# Antibody variants against a bacterial secondary thiamine-phosphate synthase enzyme

The target was a bacterial secondary thiamine-phosphate synthase enzyme: MQEFSLSTPAEGFIDITGKVNEALSASGIKNGICLVFVPHTTAGVTINENADPAVVTDMLAAFSLLVPDIAYRHQEGNSPAHIKASLVGSSVSLPVINGTMRLGTWQGIYFCEFDGPRRRRVCVSFVGG

The starting antibody Fv, numbered sequentially along each chain, was: VH: QVQLQESGPGLVKPSETLSLTCTVSGFPIGPDEYHWVRQAPGKGLEWLGVILDPGGHNYNTPFTSRLTISVDTSKNQFSLKLSSVTAADTAVYYCARTDDRGNAHWGQGTLVTVSS VL: EIVLTQSPDFQSVTPKEKVTITCRASQSVDIYLHWYQQKPDQSPKLLIKHATTLLSGIPSRFSGSGSGTDFTLTINSLEAEDAATYYCQQSLEEPFTFGQGTKLEIK

Co-folded model of the target and the binder:
């Protein structure tokens, strides 16, 4: 298992595909499963389009509408971030074939920050065949 | 409150290994970032490297062949080893902890002199 | 690596004057620029994180501004206790780097 850190904005999606590729190369795994896990309650990870930045812009705007500003009880005041993190989820998994991640042409791995700016961790694990 | 304290020999002979320990009190070593920074007399601050527990380490480029940073969670300590030292390694050495919100806590610093 | 260049290197100042220290990064560091104060024989003390956020317990006469490559630390009414060396530091990418420092002295 490998971990890396990244600096995140107040809210946003960060393309971490390159960092996960580095972890795959360091692992020596040729075939198997890649697990990417975000060990945070106010950030998540998803696989989505990394070609047109407008996709992320639209997703962030829509998330603001889906998670309204209401009278939350959580004392930290970041309940919308917890909800958004739950909506995207804390992990993704994908096949590793011949030393490469089996991503579609338009797919990237996004770290999803909802309560930054922070130094965040990402865990990458591989299970080989 | 979180406190950091450097300890180790203040005098090291050239070509030997400089070895320092940072003891963390007030909170267990966890997922924060743990750094070593040094400052030669009359000079600026130089970042040496960081260790994550778990997660690994990253060292400043000039030090990649000589520097080892390690953590001992059972003693709540992290350590610095710098091999093959010269007079150029004479400095005040600081340990520091940064959390995920960008807050930082520094030790008091310890002077290490490299001399015969 | 990202090089941080401070200006000026040295400034002699009169109490109650406004002091401005600049930090320029060789490439964008977004908001990941921090300001430290170091008094003689002391460890560095974080004043401002993320370019503009004042840490708890730091006097309100200190402020930070900027993003990207150009950053400013301002002391709006200098006090004698503010005589120190000031460093900017970036945390966008490793290796983390510091500016060369700006020494403030009281006239």
């Amino acid at each position: 298992m490998q971990e890396f850190s990244l600096s995140t904005p107040a809210e946003g999606f960060i393309d971490i595909t390159g960092k996960v590729n580095e972890a795959l190369s360091a692992s020596g795994i040729k075939n198997g499963i890649c697990l990417v896990f975000v060990p945070h309650t106010t950030a998540g990870v998803t696989i989505n389009e990394n070609a047109d930045p407008a996709v992320v812009t639209d997703m962030l705007a829509a998330f603001s509408l889906l998670v309204p500003d209401i009278a939350y009880r959580h004392q930290e005041g970041n309940s919308p971030a917890h909800i958004k993190a739950s909506l995207v989820g804390s992990s993704v998994s994908l096949p590793v074939i011949n030393g490469t991640m089996r991503l579609g042409t338009w797919q990237g791995i996004y770290f999803c920050e909802f309560d930054g700016p922070r130094r965040r961790r990402v865990c990458v694990s591989f299970v080989g065949g | 409150q979180v406190q950091l304290q450097e300890s180790g020999p203040g005098l090291v002979k050239p070509s030997e290994t400089l070895s320092l320990t940072c003891t963390v009190s007030g909170f267990p070593i966890g997922p924060d970032e743990y750094h070593w920074v040094r400052q030669a007399p009359g000079k600026g601050l130089e970042w040496l490297g960081v260790i994550l527990d778990p997660g690994g380490h990253n060292y400043n480029t000039p030090f990649t062949s000589r520097l080892t940073i390690s953590v001992d969670t059972s003693k709540n300590q992290f350590s610095l080893k710098l091999s093959s030292v010269t007079a150029a390694d004479t400095a005040v050495y600081y340990c520091a902890r940064t959390d995920d919100r960008g807050n930082a806590h520094w030790g008091q610093g310890t002077l290490v002199t490299v001399s015969s | 690596e990202i090089v941080l260049t401070q200006s000026p290197d040295f400034q002699s100042v009169t109490p109650k004057e406004k002091v401005t220290i600049t930090c320029r990064a060789s490439q964008s560091v977004d908001i990941y620029l921090h300001w430290y104060q170091q008094k003689p024989d002391q460890s560095p003390k974080l004043l401002i994180k993320h370019a503009t956020t004042l840490l708890s317990g730091i006097p309100s006469r200190f402020s930070g501004s900027g993003s990207g490559t150009d950053f400013t630390l301002t002391i709006n009414s200098l006090e004698a206790e503010d005589a120190a060396t000031y460093y900017c530091q970036q945390s966008l990418e490793e290796p983390f780097t510091f500016g060369q420092g700006t020494k403030l002295e009281i006239k």

All structures and binding effects were predicted by computation rather than measured.

## Heavy-chain loops beside target Glu3 and Arg121

The first mutant had glutamate in place of heavy Leu52, which lay against target Arg121, and valine in place of light Phe96, which lay against target Arg119. Predicted binding dropped, so the starting design remained the parent sequence, the best so far. The mutant could not be placed reliably on the target, leaving no contacts to interpret.

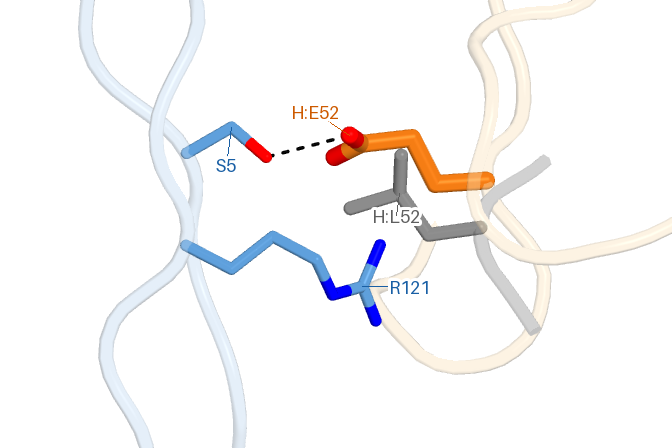
Glutamate in place of heavy Leu52 near target Ser5 and Arg121, with the old side chain gray, the new one orange and target residues blue. Dashes in these pictures mark polar contacts in a single prediction; some don't hold up in repeat predictions, and the text doesn't count them.

Next came arginine in place of heavy Pro31 and threonine in place of heavy Pro54. Both prolines had hydrogen-bonded to target Arg121 through their backbones. The prediction was a large improvement, and this mutant became the parent sequence. Heavy Arg31 kept its bond and also leaned on target Arg121, while heavy Thr54 met target Glu3 and heavy Leu52 reached target Glu3 and Phe4. Broader coverage of that strand may have outweighed the loss of a salt bridge between heavy Asp100 and target Arg118.

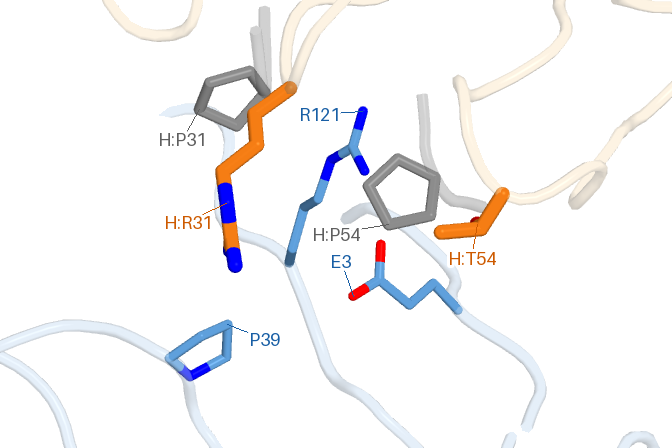
Threonine in place of heavy Pro54 and arginine in place of heavy Pro31, with target Glu3, Pro39 and Arg121.

Proline then returned in place of heavy Arg31, beside target Arg121, with serine in place of heavy Gly56, which had grazed target Glu3. Against the parent sequence, this was predicted to be the stronger binder, and both replacements were kept. Heavy Pro31 scarcely reached target Arg121, but heavy Ser56 rested on target Glu3 and hydrogen-bonded to its backbone. The added hold from a small polar residue was the likelier source of the gain.

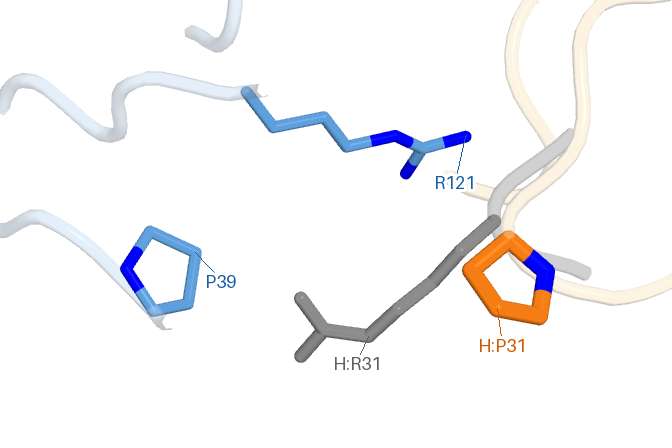
Proline in place of heavy Arg31, with target Pro39 and Arg121.

Aspartate in place of heavy Leu52, which contacted target Arg121, was paired with valine in place of light Ile31, which contacted target Pro117. Computed affinity fell sharply. The valine preserved its contact. The aspartate formed a salt bridge with target Arg121 but sat close to target Glu3, which lost contacts with heavy Thr54 and Ser56. Repulsion between the carboxylates probably cost more than the bridge supplied.

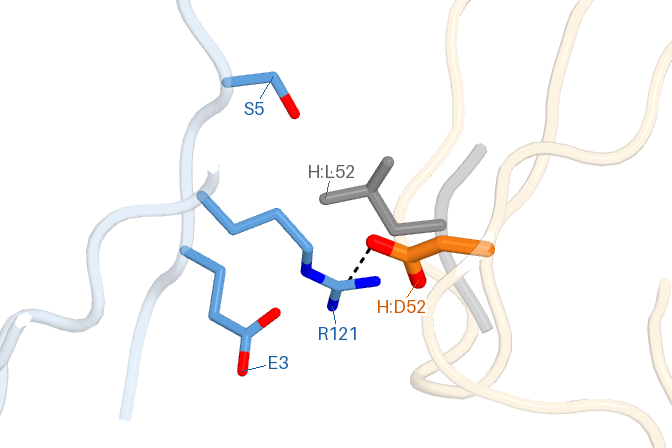
Aspartate in place of heavy Leu52, with target Glu3, Ser5 and Arg121.

## Both chains around target Ser7 and Arg119

Another mutant carried aspartate in place of heavy Glu33 and glutamine in place of light Tyr32. The glutamate had hydrogen-bonded to target Ser5 and lain along target Arg119 in a salt bridge. The tyrosine had covered target Ser7, Thr8 and Pro117 and bonded to the backbones of target Thr8 and Arg118. Expected binding was on par with the parent sequence, which was retained. The aspartate kept both polar links, and the glutamine still held target Ser7 and the Thr8 backbone, which apparently sufficed.

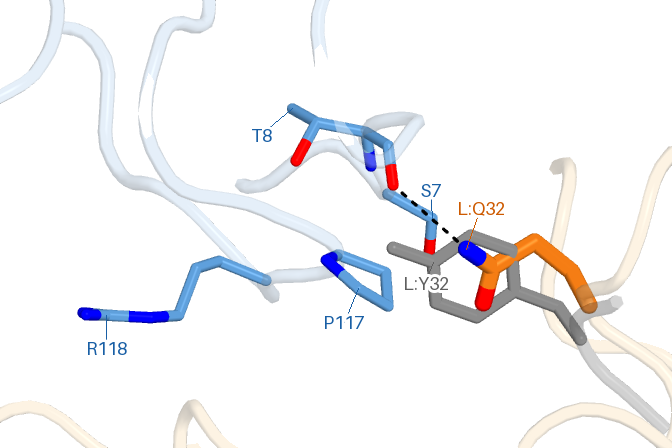
Glutamine in place of light Tyr32, with target Ser7, Thr8, Pro117 and Arg118.

Aspartate in place of heavy Glu33 recurred alongside tyrosine in place of light Leu92, which only brushed target Ser7 and Arg119. Modelled binding stayed level, and neither replacement was adopted. The shorter acid again reached target Ser5 and Arg119, while the tyrosine remained peripheral, suggesting some freedom of size at both positions.

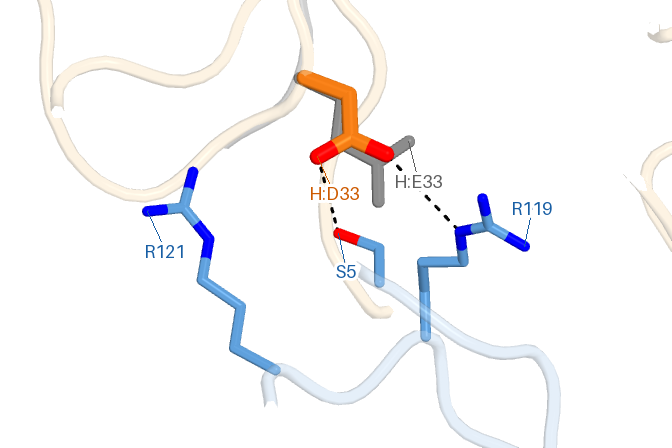
Aspartate in place of heavy Glu33, with target Ser5, Arg119 and Arg121.

Valine in place of the peripheral light Leu92 was combined with leucine in place of light Phe96, the ring against target Arg119. The prediction was a large regression from the parent sequence. The valine remained marginal, and light Leu96 made no lasting target contact. An aromatic face can support an arginine in ways that an aliphatic group cannot, so the missing ring was the likely cause.

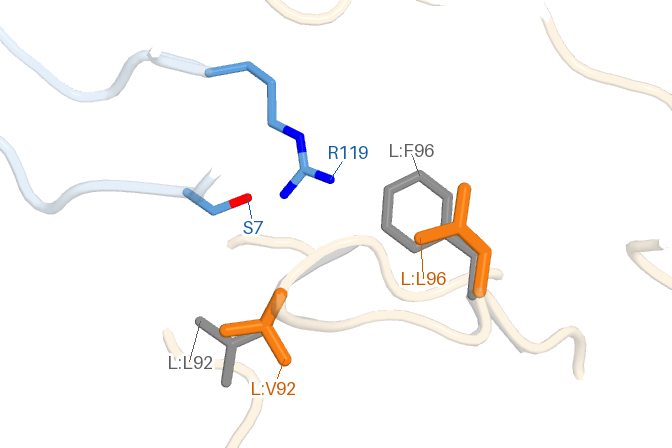
Valine in place of light Leu92 and leucine in place of light Phe96, with target Ser7 and Arg119.

Phenylalanine went in place of both heavy Gly102, which had no persistent target contact, and light Tyr32, which lay over target Ser7, Thr8 and Pro117. This mutant was modelled as the stronger binder and became the parent sequence. Light Phe32 still covered target Ser7 and Thr8 without the tyrosine's hydrogen bonds, and heavy Phe102 just grazed target Arg119. The benefit may have been indirect, since heavy Arg101 gained a salt bridge to target Asp115 and light His50 settled on target Pro117.

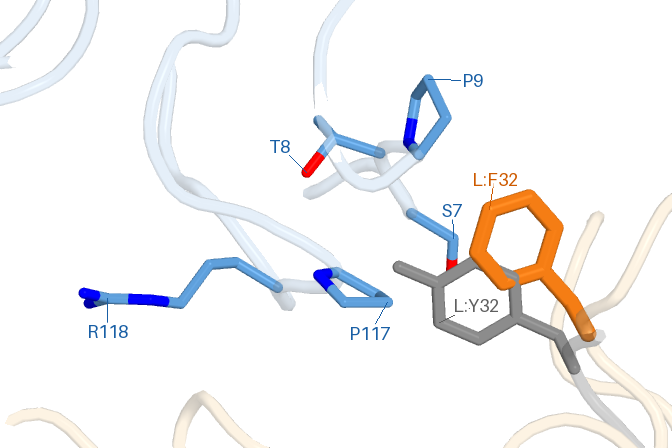
Phenylalanine in place of light Tyr32, with target Ser7, Thr8, Pro9, Pro117 and Arg118.

## Along the target from Pro117 to Arg121

Methionine in place of heavy Glu33, the partner of target Ser5 and Arg119, came with asparagine in place of heavy Asp100, which paired with target Arg118 and bonded backbone to backbone with target Arg119. Predicted affinity fell. The methionine lay against target Arg119 and the backbone bond survived, but both salt bridges and the bond to target Ser5 disappeared. Neutralizing acids that faced arginines plausibly explained the decline.

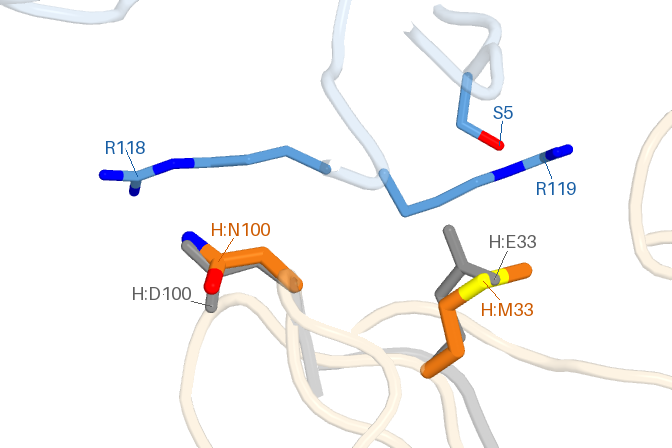
Asparagine in place of heavy Asp100 and methionine in place of heavy Glu33, with target Ser5, Arg118 and Arg119.

Glutamine was put in place of both heavy Asp32, whose backbone bonded to target Arg121, and light Phe96, which supported target Arg119. Binding was expected to be weaker than that of the parent sequence. Heavy Gln32 preserved the backbone bond, whereas light Gln96 hardly reached target Arg119, again implicating the loss of the ring.

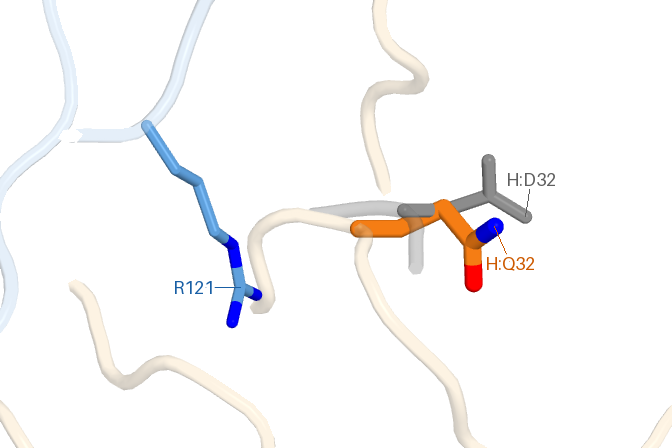
Glutamine in place of heavy Asp32, with target Arg121.

Tyrosine was introduced in place of both heavy Glu33, beside target Ser5 and Arg119, and light Ser91, whose backbone bonded to target Ser7 and Arg119. Computed binding stayed level, and the parent sequence stood. Light Tyr91 kept those bonds, heavy Tyr33 lay on target Arg119 and bonded to its backbone, and heavy Phe102 gained contact with target Ser7, Pro117 and Arg118. These additions may have offset the salt bridges lost at heavy positions 33 and 101.

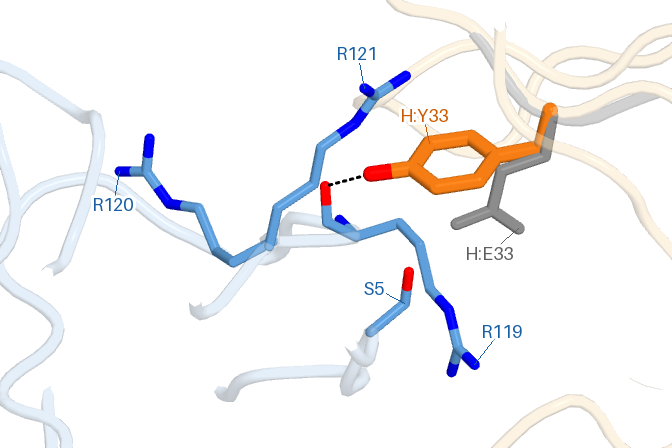
Tyrosine in place of heavy Glu33, with target Ser5, Arg119, Arg120 and Arg121.

Tyrosine in place of heavy Gly30, which skimmed target Arg121, accompanied isoleucine in place of light His50, which rested on target Pro117. The prediction was essentially no change, and neither was carried forward. The tyrosine found no stable partner and the isoleucine only brushed target Pro117, suggesting that neither original contact was critical.

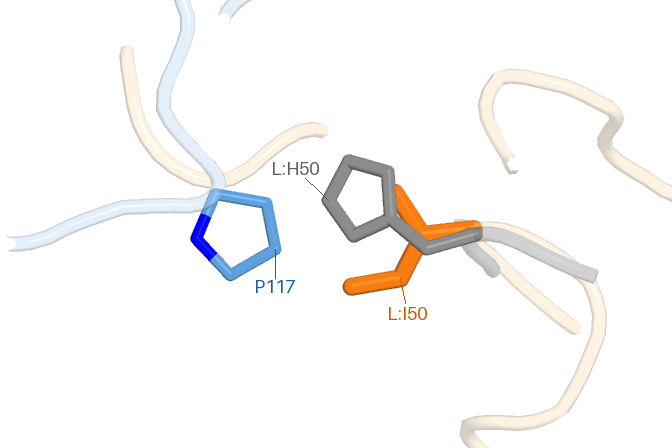
Isoleucine in place of light His50, with target Pro117.

## The second and third heavy-chain loops

Glutamate in place of heavy Asp53, which paired with target Arg121, was tried with aspartate in place of heavy Arg101, which paired with target Asp115 and lay against target Arg118. This mutant was predicted to be a weaker binder than the parent sequence. The glutamate kept its salt bridge, but heavy Asp101 merely grazed target Pro117. The long arginine's contacts had apparently been worth its proximity to another positive charge.

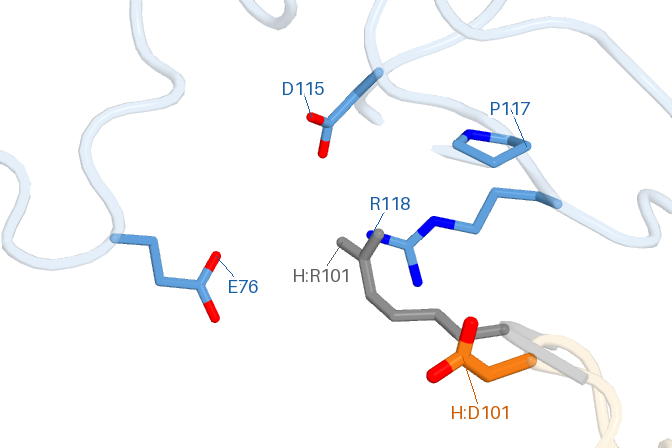
Aspartate in place of heavy Arg101, with target Glu76, Asp115, Pro117 and Arg118.

Glycine in place of heavy Asp53 and lysine in place of heavy Asp100 changed the acids paired with target Arg121 and Arg118, respectively. Modelled affinity fell steeply. The glycine lost touch with the target, and the lysine, though still bonded to the target Arg119 backbone, brought positive charge beside target Arg118. Repulsion probably compounded the loss of both salt bridges.

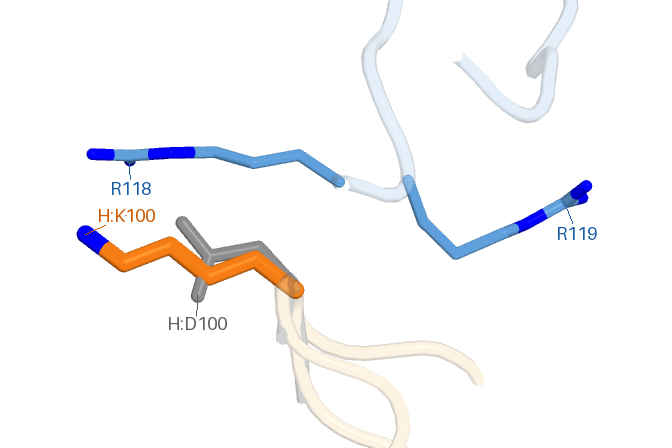
Lysine in place of heavy Asp100, with target Arg118 and Arg119.

Asparagine in place of heavy Ser56, which hydrogen-bonded to target Glu3, was joined by glutamine in place of heavy Asp100, the partner of target Arg118. Expected binding was weaker than that of the parent sequence. The asparagine still engaged target Glu3, now bonding to its backbone, and the glutamine kept only the backbone bond to target Arg119. The missing negative charge was again a likely cause.

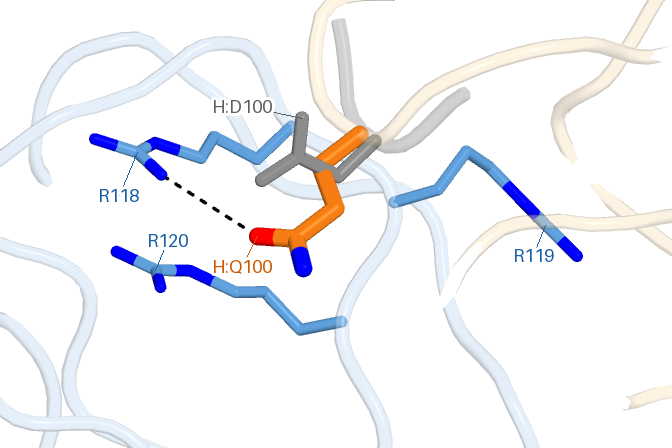
Glutamine in place of heavy Asp100, with target Arg118, Arg119 and Arg120.

Proline in place of heavy Asp99, which lightly touched target Arg119, came with leucine in place of heavy Arg101, the neighbor of target Asp115 and Arg118. Predicted binding dropped greatly. Neither new residue held the target, and heavy Asp100, between them, lost its backbone bond to target Arg119. Proline may have distorted the loop, adding to the loss of the arginine's contacts.

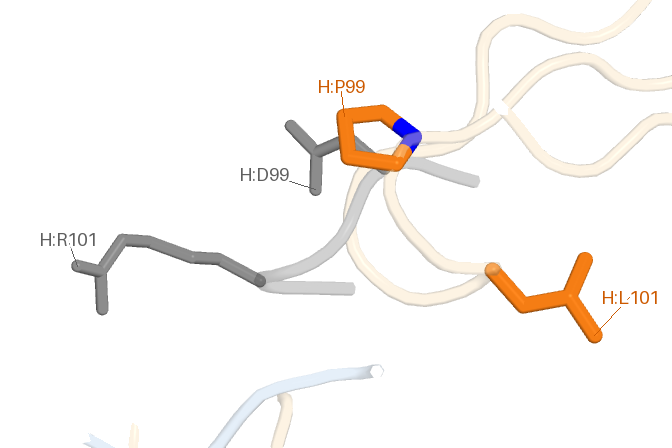
Leucine in place of heavy Arg101 and proline in place of heavy Asp99, with the old binder laid onto the new pose.

## The interface as a whole

The best design, predicted to bind far better than the start, carried heavy Thr54, Ser56 and Phe102 together with light Phe32: VH: QVQLQESGPGLVKPSETLSLTCTVSGFPIGPDEYHWVRQAPGKGLEWLGVILDTGSHNYNTPFTSRLTISVDTSKNQFSLKLSSVTAADTAVYYCARTDDRFNAHWGQGTLVTVSS VL: EIVLTQSPDFQSVTPKEKVTITCRASQSVDIFLHWYQQKPDQSPKLLIKHATTLLSGIPSRFSGSGSGTDFTLTINSLEAEDAATYYCQQSLEEPFTFGQGTKLEIK

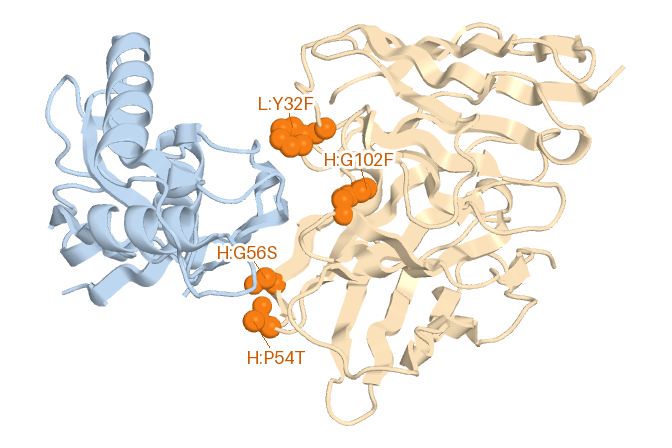
The final complex, with the target pale blue, the binder pale orange and side chains that differ from the start as orange spheres.

Because replacements came in pairs, preferences at single positions remained inferences. Around target Arg118 and Arg119, the predictions favored an aromatic ring at light position 96, aspartate at heavy position 100 and arginine at heavy position 101, which also reached target Asp115. Beside target Glu3, they favored small hydroxyl-bearing side chains at heavy positions 54 and 56, with leucine at heavy position 52 spanning target Glu3 and Arg121. An acid at heavy position 53 complemented target Arg121, and phenylalanine at light position 32 covered target Ser7 and Thr8, favored together with phenylalanine at heavy position 102.

Heavy positions 30 and 33 and light positions 50 and 91 appeared more permissive. The predictions argued against an acid at heavy position 52, a nonaromatic residue at light position 96, a neutral or positive residue at heavy position 100, and changes that disturbed the backbone pairing between the third heavy-chain loop and target Arg119.